Changing the interface of a minibinder against a Persicobacter IraD/Gp25-like protein

Target, an IraD/Gp25-like domain-containing protein (possibly a single domain of it): MDLELGTGWHFPTTFNEEESIEMVHGKQDIHQSLRILLSTKPGERPIFFDYGCNLHLLLFESITEELKVRISSTVSKAIEQFEKRITVDKVSVDDSEQADGKVNIMIDYTINKSQTTGNFIFPYYLD

Starting binder, 65 residues: GKRYAIEVEFRALSKKQKKILMARINELMKNLKSEDAVKKAVREIRELFKEYGVKNYVIEPYELQ

Predicted starting complex, target first:
């Protein structure tokens, strides 16, 4: 199958359609869960006061290597606590667009049940 | 300038293969500043999966907002 790139670019190259669809749905579900978690400030949810990630407390400073370690630890701990379906393999911080008010947090993970590996990119805007 | 990202999902055959593949994929995703760069990166990731015998995967490129 030869797929052309366009808006919403997707390259489904798999052994069968059913496994590809399940894989995509699982990825989308995990990514949405992570997006909600990382964009939620602890205390924003009335019943689940601990839910969320304290990224907002870290990302108003100049990004040093020390701060990148703190960001990585903070993200990893939030995911470990609140997204039990995955194991975080690595968290990286791309600050190449910081002058434009944007930082990308890159998360490599493995889904525990399937041992499927993926990545998620969380853009954080400093404004 | 416009920036792009690529999200992948795949099953590696071993933990060692997983680490090697993610490292090489992350390198290919650096500096995605044009549609042509994205198309090249996607092709290279597909070739990488073929090289390592990965059959179950998703490659999803998109434009960063």
């Amino acid at each position: 199958m030869d797929l052309e790139l366009g808006t919403g670019w997707h390259f489904p190259t798999t052994f069968n359609e059913e496994e590809s669809i399940e894989m995509v749905h699982g990825k989308q579900d995990i990514h949405q869960s992570l997006r909600i978690l990382l964009s939620t400030k602890p205390g924003e949810r009335p019943i689940f006061f601990d839910y969320g990630c304290n990224l907002h407390l870290l990302l108003f400073e100049s990004i040093t290597e020390e701060l990148k370690v703190r960001i990585s630890s903070t993200v990893s701990k939030a995911i470990e606590q609140f997204e039990k379906r995955i194991t975080v393999d690595k968290v990286s911080v791309d600050d190449s667009e910081q002058a434009d008010g944007k930082v990308n947090i890159m998360i490599d993970y493995t889904i525990n049940k399937s041992q499927t590996t993926g990545n998620f990119i969380f853009p954080y805007y400093l404004d | 300038g416009k920036r792009y990202a690529i999200e992948v999902e795949f099953r590696a055959l071993s933990k060692k293969q997983k680490k090697i593949l993610m490292a090489r994929i992350n390198e290919l995703m650096k500096n995605l500043k044009s549609e042509d760069a994205v198309k090249k990166a996607v092709r290279e990731i597909r070739e990488l999966f073929k090289e390592y015998g990965v059959k179950n995967y998703v490659i999803e490129p998109y434009e960063l907002q």

In the starting model, the binder's first strand paired with target Thr117 and Asn119, its first helix lay against the target's sheet, and its Glu7 and Glu60 formed salt bridges with target Lys27, on a helix. All structures and outcomes here are computed predictions, not experimental measurements. Residues below belong to the binder unless marked as the target's.

1. Met22Asn + Glu60Arg changed a first-helix methionine resting on target Asp108 and Thr117, and the second-strand glutamate paired with target Lys27. The mutant ranked worse than the start. The binder shifted, Asn22 kept only the contact with target Asp108, and Arg60 sat near target Lys27, probably turning attraction into repulsion.

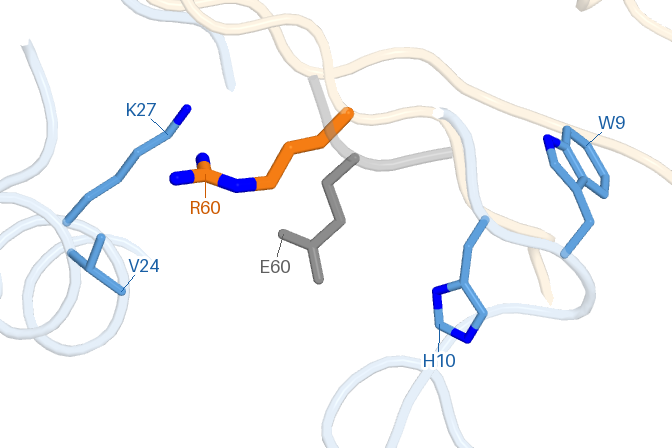
Glu60Arg (old side chain gray, new orange) with target Trp9, His10, Val24 and Lys27 in blue. Here and below, any dashes link polar atoms that lie close in one sampled model; the text counts only contacts that most of the models share.

2. Ala5Val + Lys55Arg altered a first-strand alanine that grazed target Ile121 and a loop lysine that brushed target Thr13 to Phe15. The modelled interaction got far weaker. No reliable pose emerged, and such faint original contacts do not explain why.

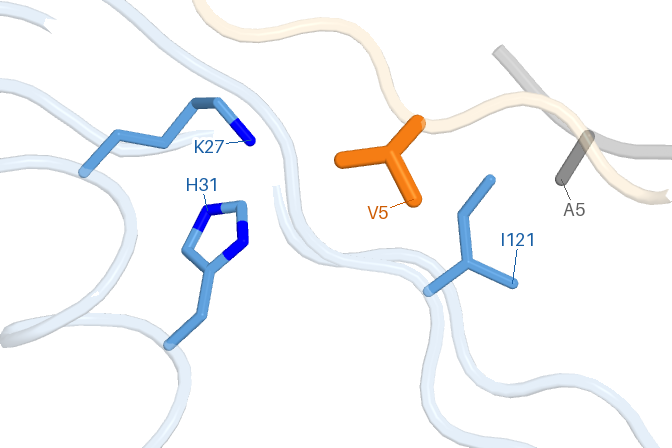
Ala5Val overlaid on the earlier pose, with target Lys27, His31 and Ile121.

3. Arg3Ser + Pro61Ala replaced a loop arginine salt-bridged to target Glu97 and a second-strand proline with packing and backbone contacts to target Trp9. This ranked better and became the best design so far. Ser3 hydrogen-bonded to target Glu97 and Lys102, while Ala61 had no steady partner. Ala5 settled against target Ile121, and Lys33 paired with target Glu97. A small neutral group may suit that mixed-charge patch, though either change could be responsible.

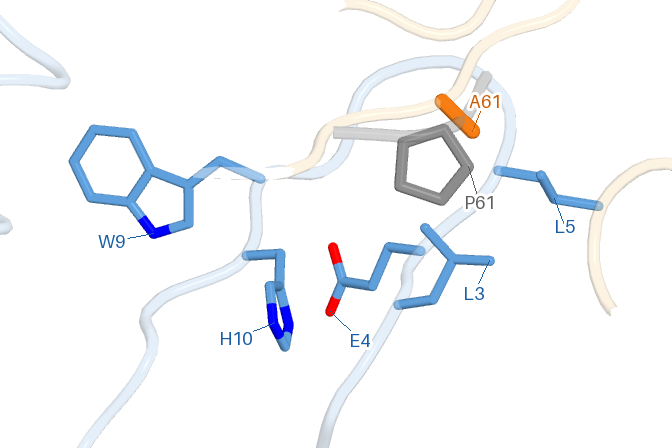
Pro61Ala with target Leu5, Trp9 and His10.

4. Ala5Phe + Glu9Asp changed the first strand, where Ala5 touched target Ile121 and Glu9 lay against target Met23 and Lys27 while hydrogen-bonding to target Thr116. Predicted affinity fell sharply, and the binder could not be placed with confidence. The ring may have been too bulky, or the aspartate too short.

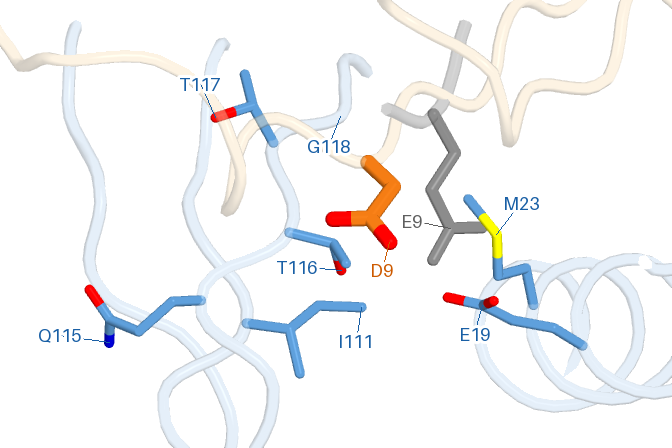
Glu9Asp overlaid on the earlier pose, with target Met23, Ile111 and Thr116.

5. Val8Thr + Glu9Asp combined the same shortening with a change to the valine whose backbone paired with target Asn119. It ranked far worse, with no dependable pose. Threonine can make the same backbone bonds, so its added polarity or the reduced reach of Asp9 seemed likelier causes.

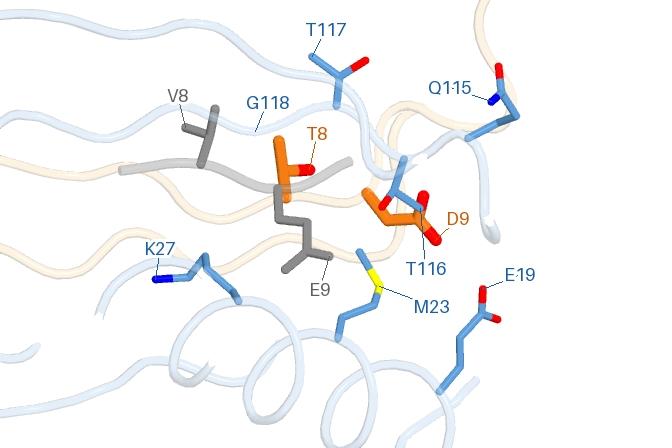
Val8Thr + Glu9Asp overlaid on the earlier pose, with target Met23, Lys27, Thr116 and Thr117.

6. Glu9Lys + Arg46Ser reversed the charge beside target Met23, Lys27 and Thr116, and replaced a second-helix arginine that by then had no steady contact. The pair was expected to reduce affinity greatly. Lys9 still packed there and bonded to the backbone of target Met23, while Ser46 grazed target Met1. However, Glu7 lost its salt bridge to target Lys27, suggesting that extra positive charge disturbed this cluster.

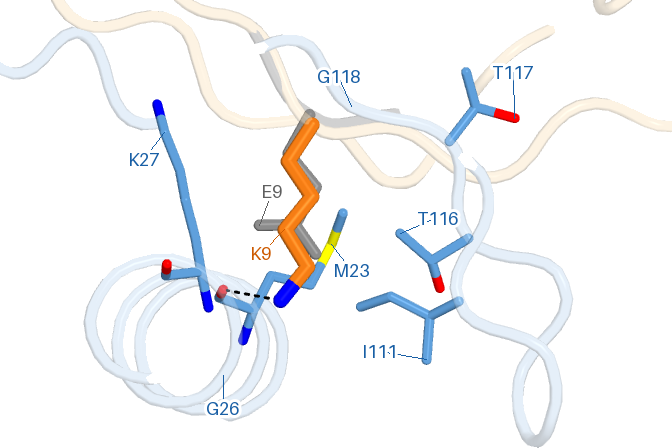
Glu9Lys with target Met23, Lys27 and Thr116.

7. Val58Met + Ala61Glu altered two second-strand residues, a valine against target Met23 and Val24 and an alanine without a stable partner. The mutant ranked far below the best design so far. With no trustworthy pose, crowding by methionine and a misplaced charge remained guesses.

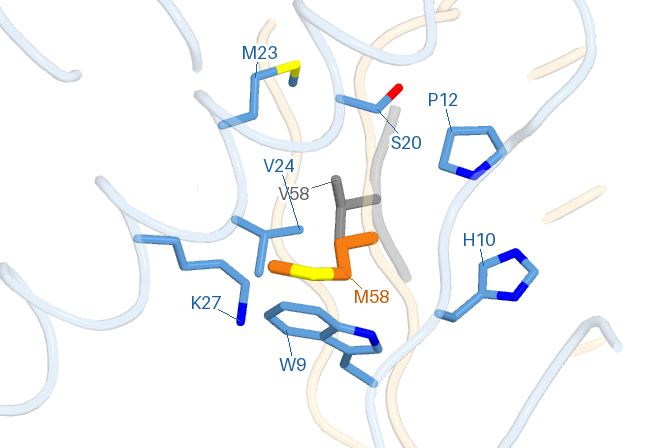
Val58Met overlaid on the earlier pose, with target Met23, Val24 and Lys27.

8. Ser3Arg + Glu60Phe replaced the serine bonded to target Glu97 and Lys102 and the glutamate paired with target Lys27. The modelled interaction became much weaker. Arg3 regained its salt bridge to target Glu97 as Lys33 lost its own, and Phe60 lay against target Gly8, Trp9 and His10. The new contacts apparently could not replace the lost ones.

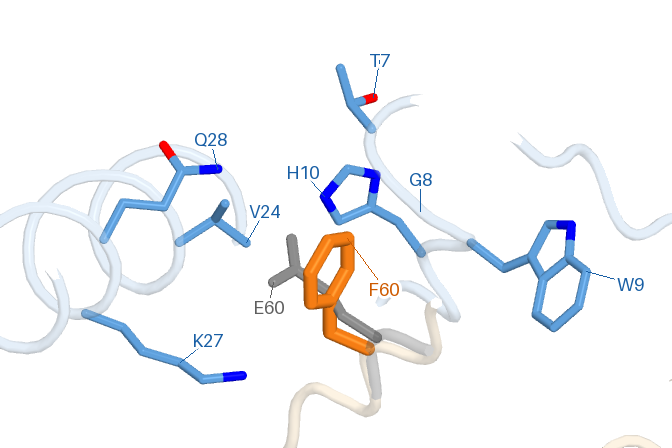
Glu60Phe with target Gly8, Trp9, His10 and Lys27.

9. Glu7Pro + Met22Ala changed the first-strand glutamate that engaged target Lys27 and His31, and the methionine over target Asp108 and Thr117. It ranked far worse and gave no convincing pose. Proline lacks a backbone NH and may have distorted the strand, while alanine offers little packing surface.

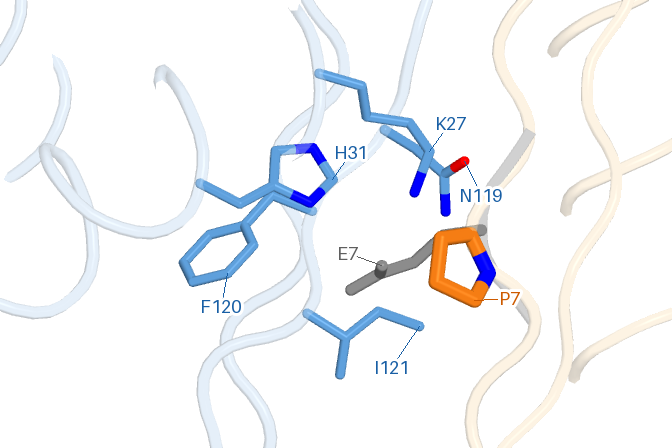
Glu7Pro overlaid on the earlier pose, with target Lys27, His31 and Asn119.

10. Glu9Asp + Glu35Asp shortened the glutamate bonded to target Thr116 and a second-helix glutamate then lacking a steady contact. A large loss of affinity was predicted, and the pose was uncertain. All three mutants containing Asp9 had behaved this way, pointing to a need for glutamate's length, although none isolated the change.

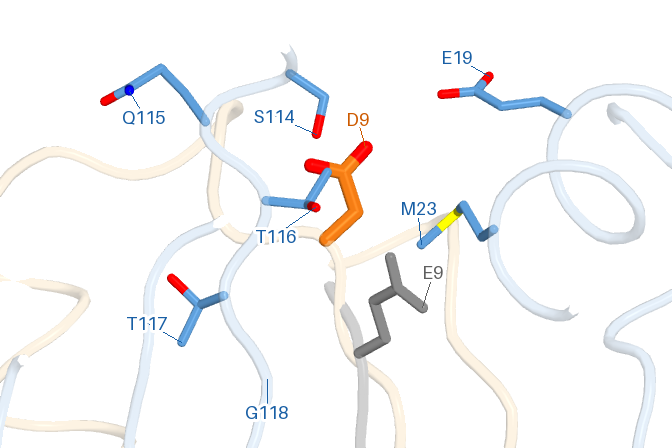
Glu9Asp overlaid on the earlier pose, with target Met23, Gln115 and Thr116.

11. Ser3Arg + Glu7Asp swapped the serine at target Glu97 and Lys102 and shortened the acid at target Lys27 and His31. This one ranked worse. Asp7 kept the salt bridge but not the hydrogen bond to target His31, and Arg3 again took target Glu97 from Lys33. Either loss might have mattered.

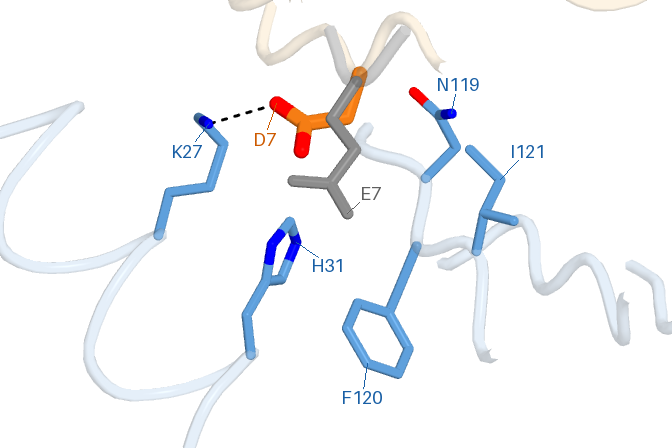
Glu7Asp with target Lys27, His31 and Asn119.

12. Lys33Arg + Asn56Pro changed two loop residues, the lysine paired with target Glu97 and an asparagine skimming target Glu19 and Met23. The modelled interaction got stronger, and both changes were kept. Arg33 lay along target Glu97 and paired with target Asp100, while Pro56 met target Thr13. The first helix gained packing on target Met106 and Asn119, although Val8 lost its backbone pairing. Arginine's reach or a stiffer loop could explain the gain.

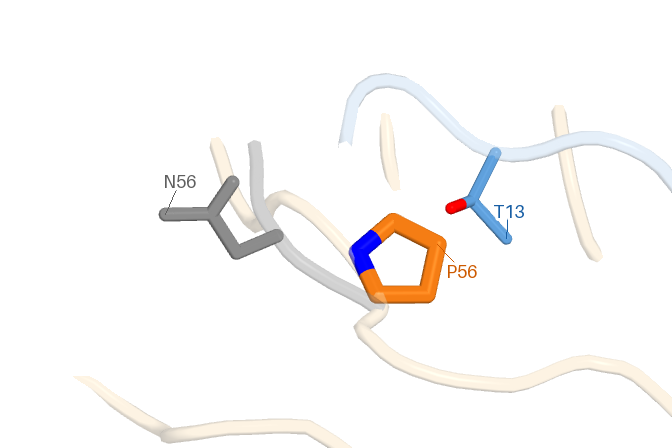
Asn56Pro beside target Thr13, with the old binder overlaid on the new pose.

13. Ala5Ile + Glu60Thr enlarged the alanine on target Ile121 and replaced the glutamate that touched target His10 and Val24 and paired with target Lys27. The mutant ranked worse than the best design so far. Ile5 kept its partner, but Thr60 made only glancing contacts, and the binder shifted, losing the bond from Glu9 to target Thr116. The missing salt bridge was a plausible cause, as with Arg60 and Phe60.

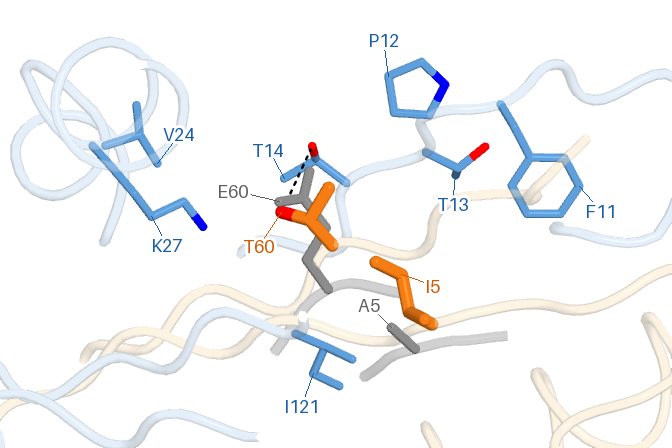
Ala5Ile + Glu60Thr with target Pro12, Thr13, Lys27 and Ile121.

14. Arg11Pro + Glu35Leu changed a loop arginine that lay on target Thr116 and bonded to the backbone of target Ser114, plus the glutamate now touching target Trp9. Expected affinity dropped steeply. Leu35 still met target Trp9, but Pro11 only grazed target Gln115, so losing the anchor just past the first strand was the likelier problem.

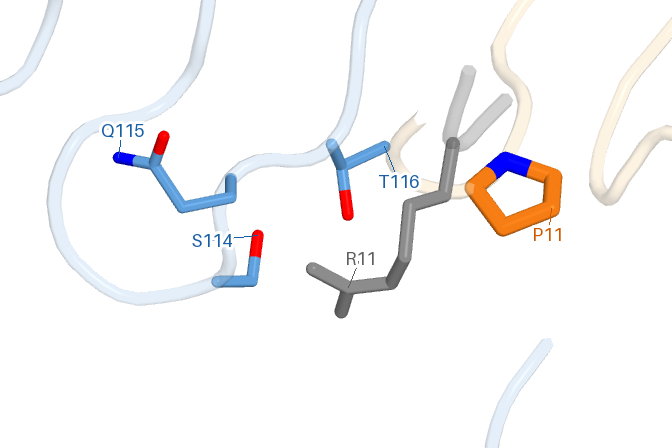
Arg11Pro with target Ser114, Gln115 and Thr116.

15. Met29Asn + Tyr57Phe replaced a first-helix methionine lightly touching target Met106, Asn119 and Ile121, and a loop tyrosine contacting target Phe15, Ser20, Met23 and Thr116. It ranked better and was carried forward. Asn29 stayed peripheral, and Phe57 kept only target Phe15. Meanwhile Val8 regained its backbone pairing with target Asn119, and Glu7 reached target Phe120 and the backbone of target Ile121. The benefit may have been indirect, through a better-seated strand.

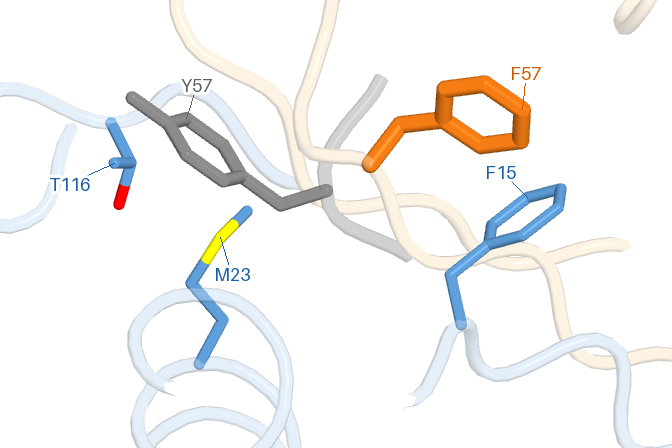
Tyr57Phe with target Phe15, Met23 and Thr116.

16. Glu9Lys + Phe10Met changed the glutamate at target Met23 and Thr116 and its strand neighbour, which packed and paired with target Thr117. The modelled interaction got far weaker. Met10 preserved both contacts and Lys9 lay against target Met23, Lys27 and Ile111, but Arg11 lost its hold on target Ser114 and Thr116. Positive charge beside target Lys27 was again a reasonable suspect.

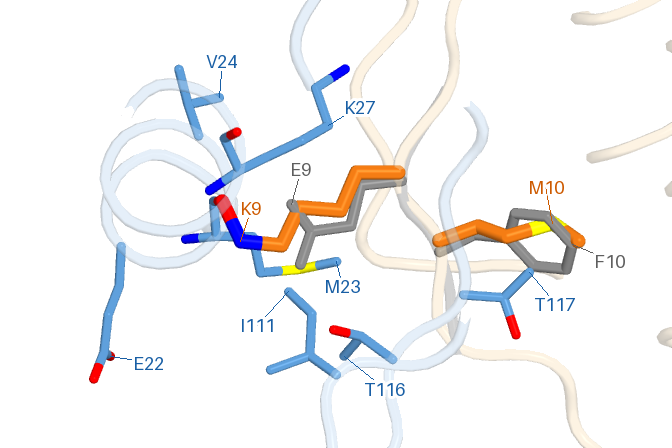
Glu9Lys + Phe10Met with target Met23, Lys27, Ile111 and Thr117.

The best design overall was mutant 15, which ranked far better than the start and carried Arg3Ser + Met29Asn + Lys33Arg + Asn56Pro + Tyr57Phe + Pro61Ala.

Final sequence: GKSYAIEVEFRALSKKQKKILMARINELNKNLRSEDAVKKAVREIRELFKEYGVKPFVIEAYELQ

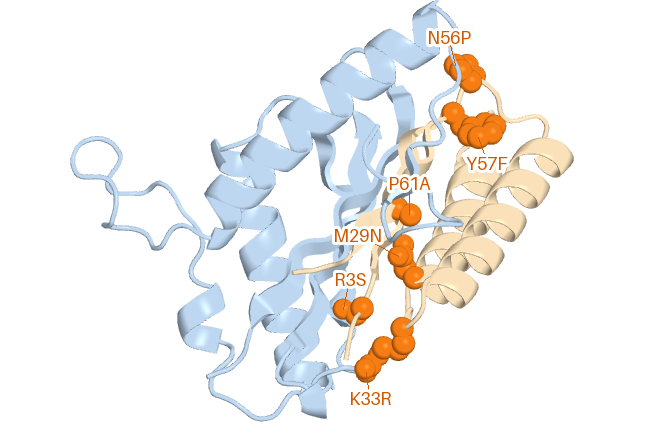
The final complex, with the target pale blue, the binder pale orange and side chains that differ from the start as orange spheres.

Because changes came in pairs, preferences at single positions remain inferences. The predictions favored an intact first strand, with Val8 and Phe10 paired to target Asn119 and Thr117, a small Ala5 against target Ile121, and Arg11 anchoring the following loop. They favored full-length glutamates at positions 7, 9 and 60, facing target His31, Thr116 and Lys27 respectively. The best models also kept nonpolar packing from Met22 on the target's sheet, Phe57 on target Phe15 and Val58 on target Met23 and Val24. Their loops had a small polar Ser3, a rigid Pro56 and a long positive Arg33 reaching target Asp100. The predictions argued against positive charge near target Lys27, shortening or removing those glutamates, enlarging position 5, trimming Met22, and proline at positions 7 or 11.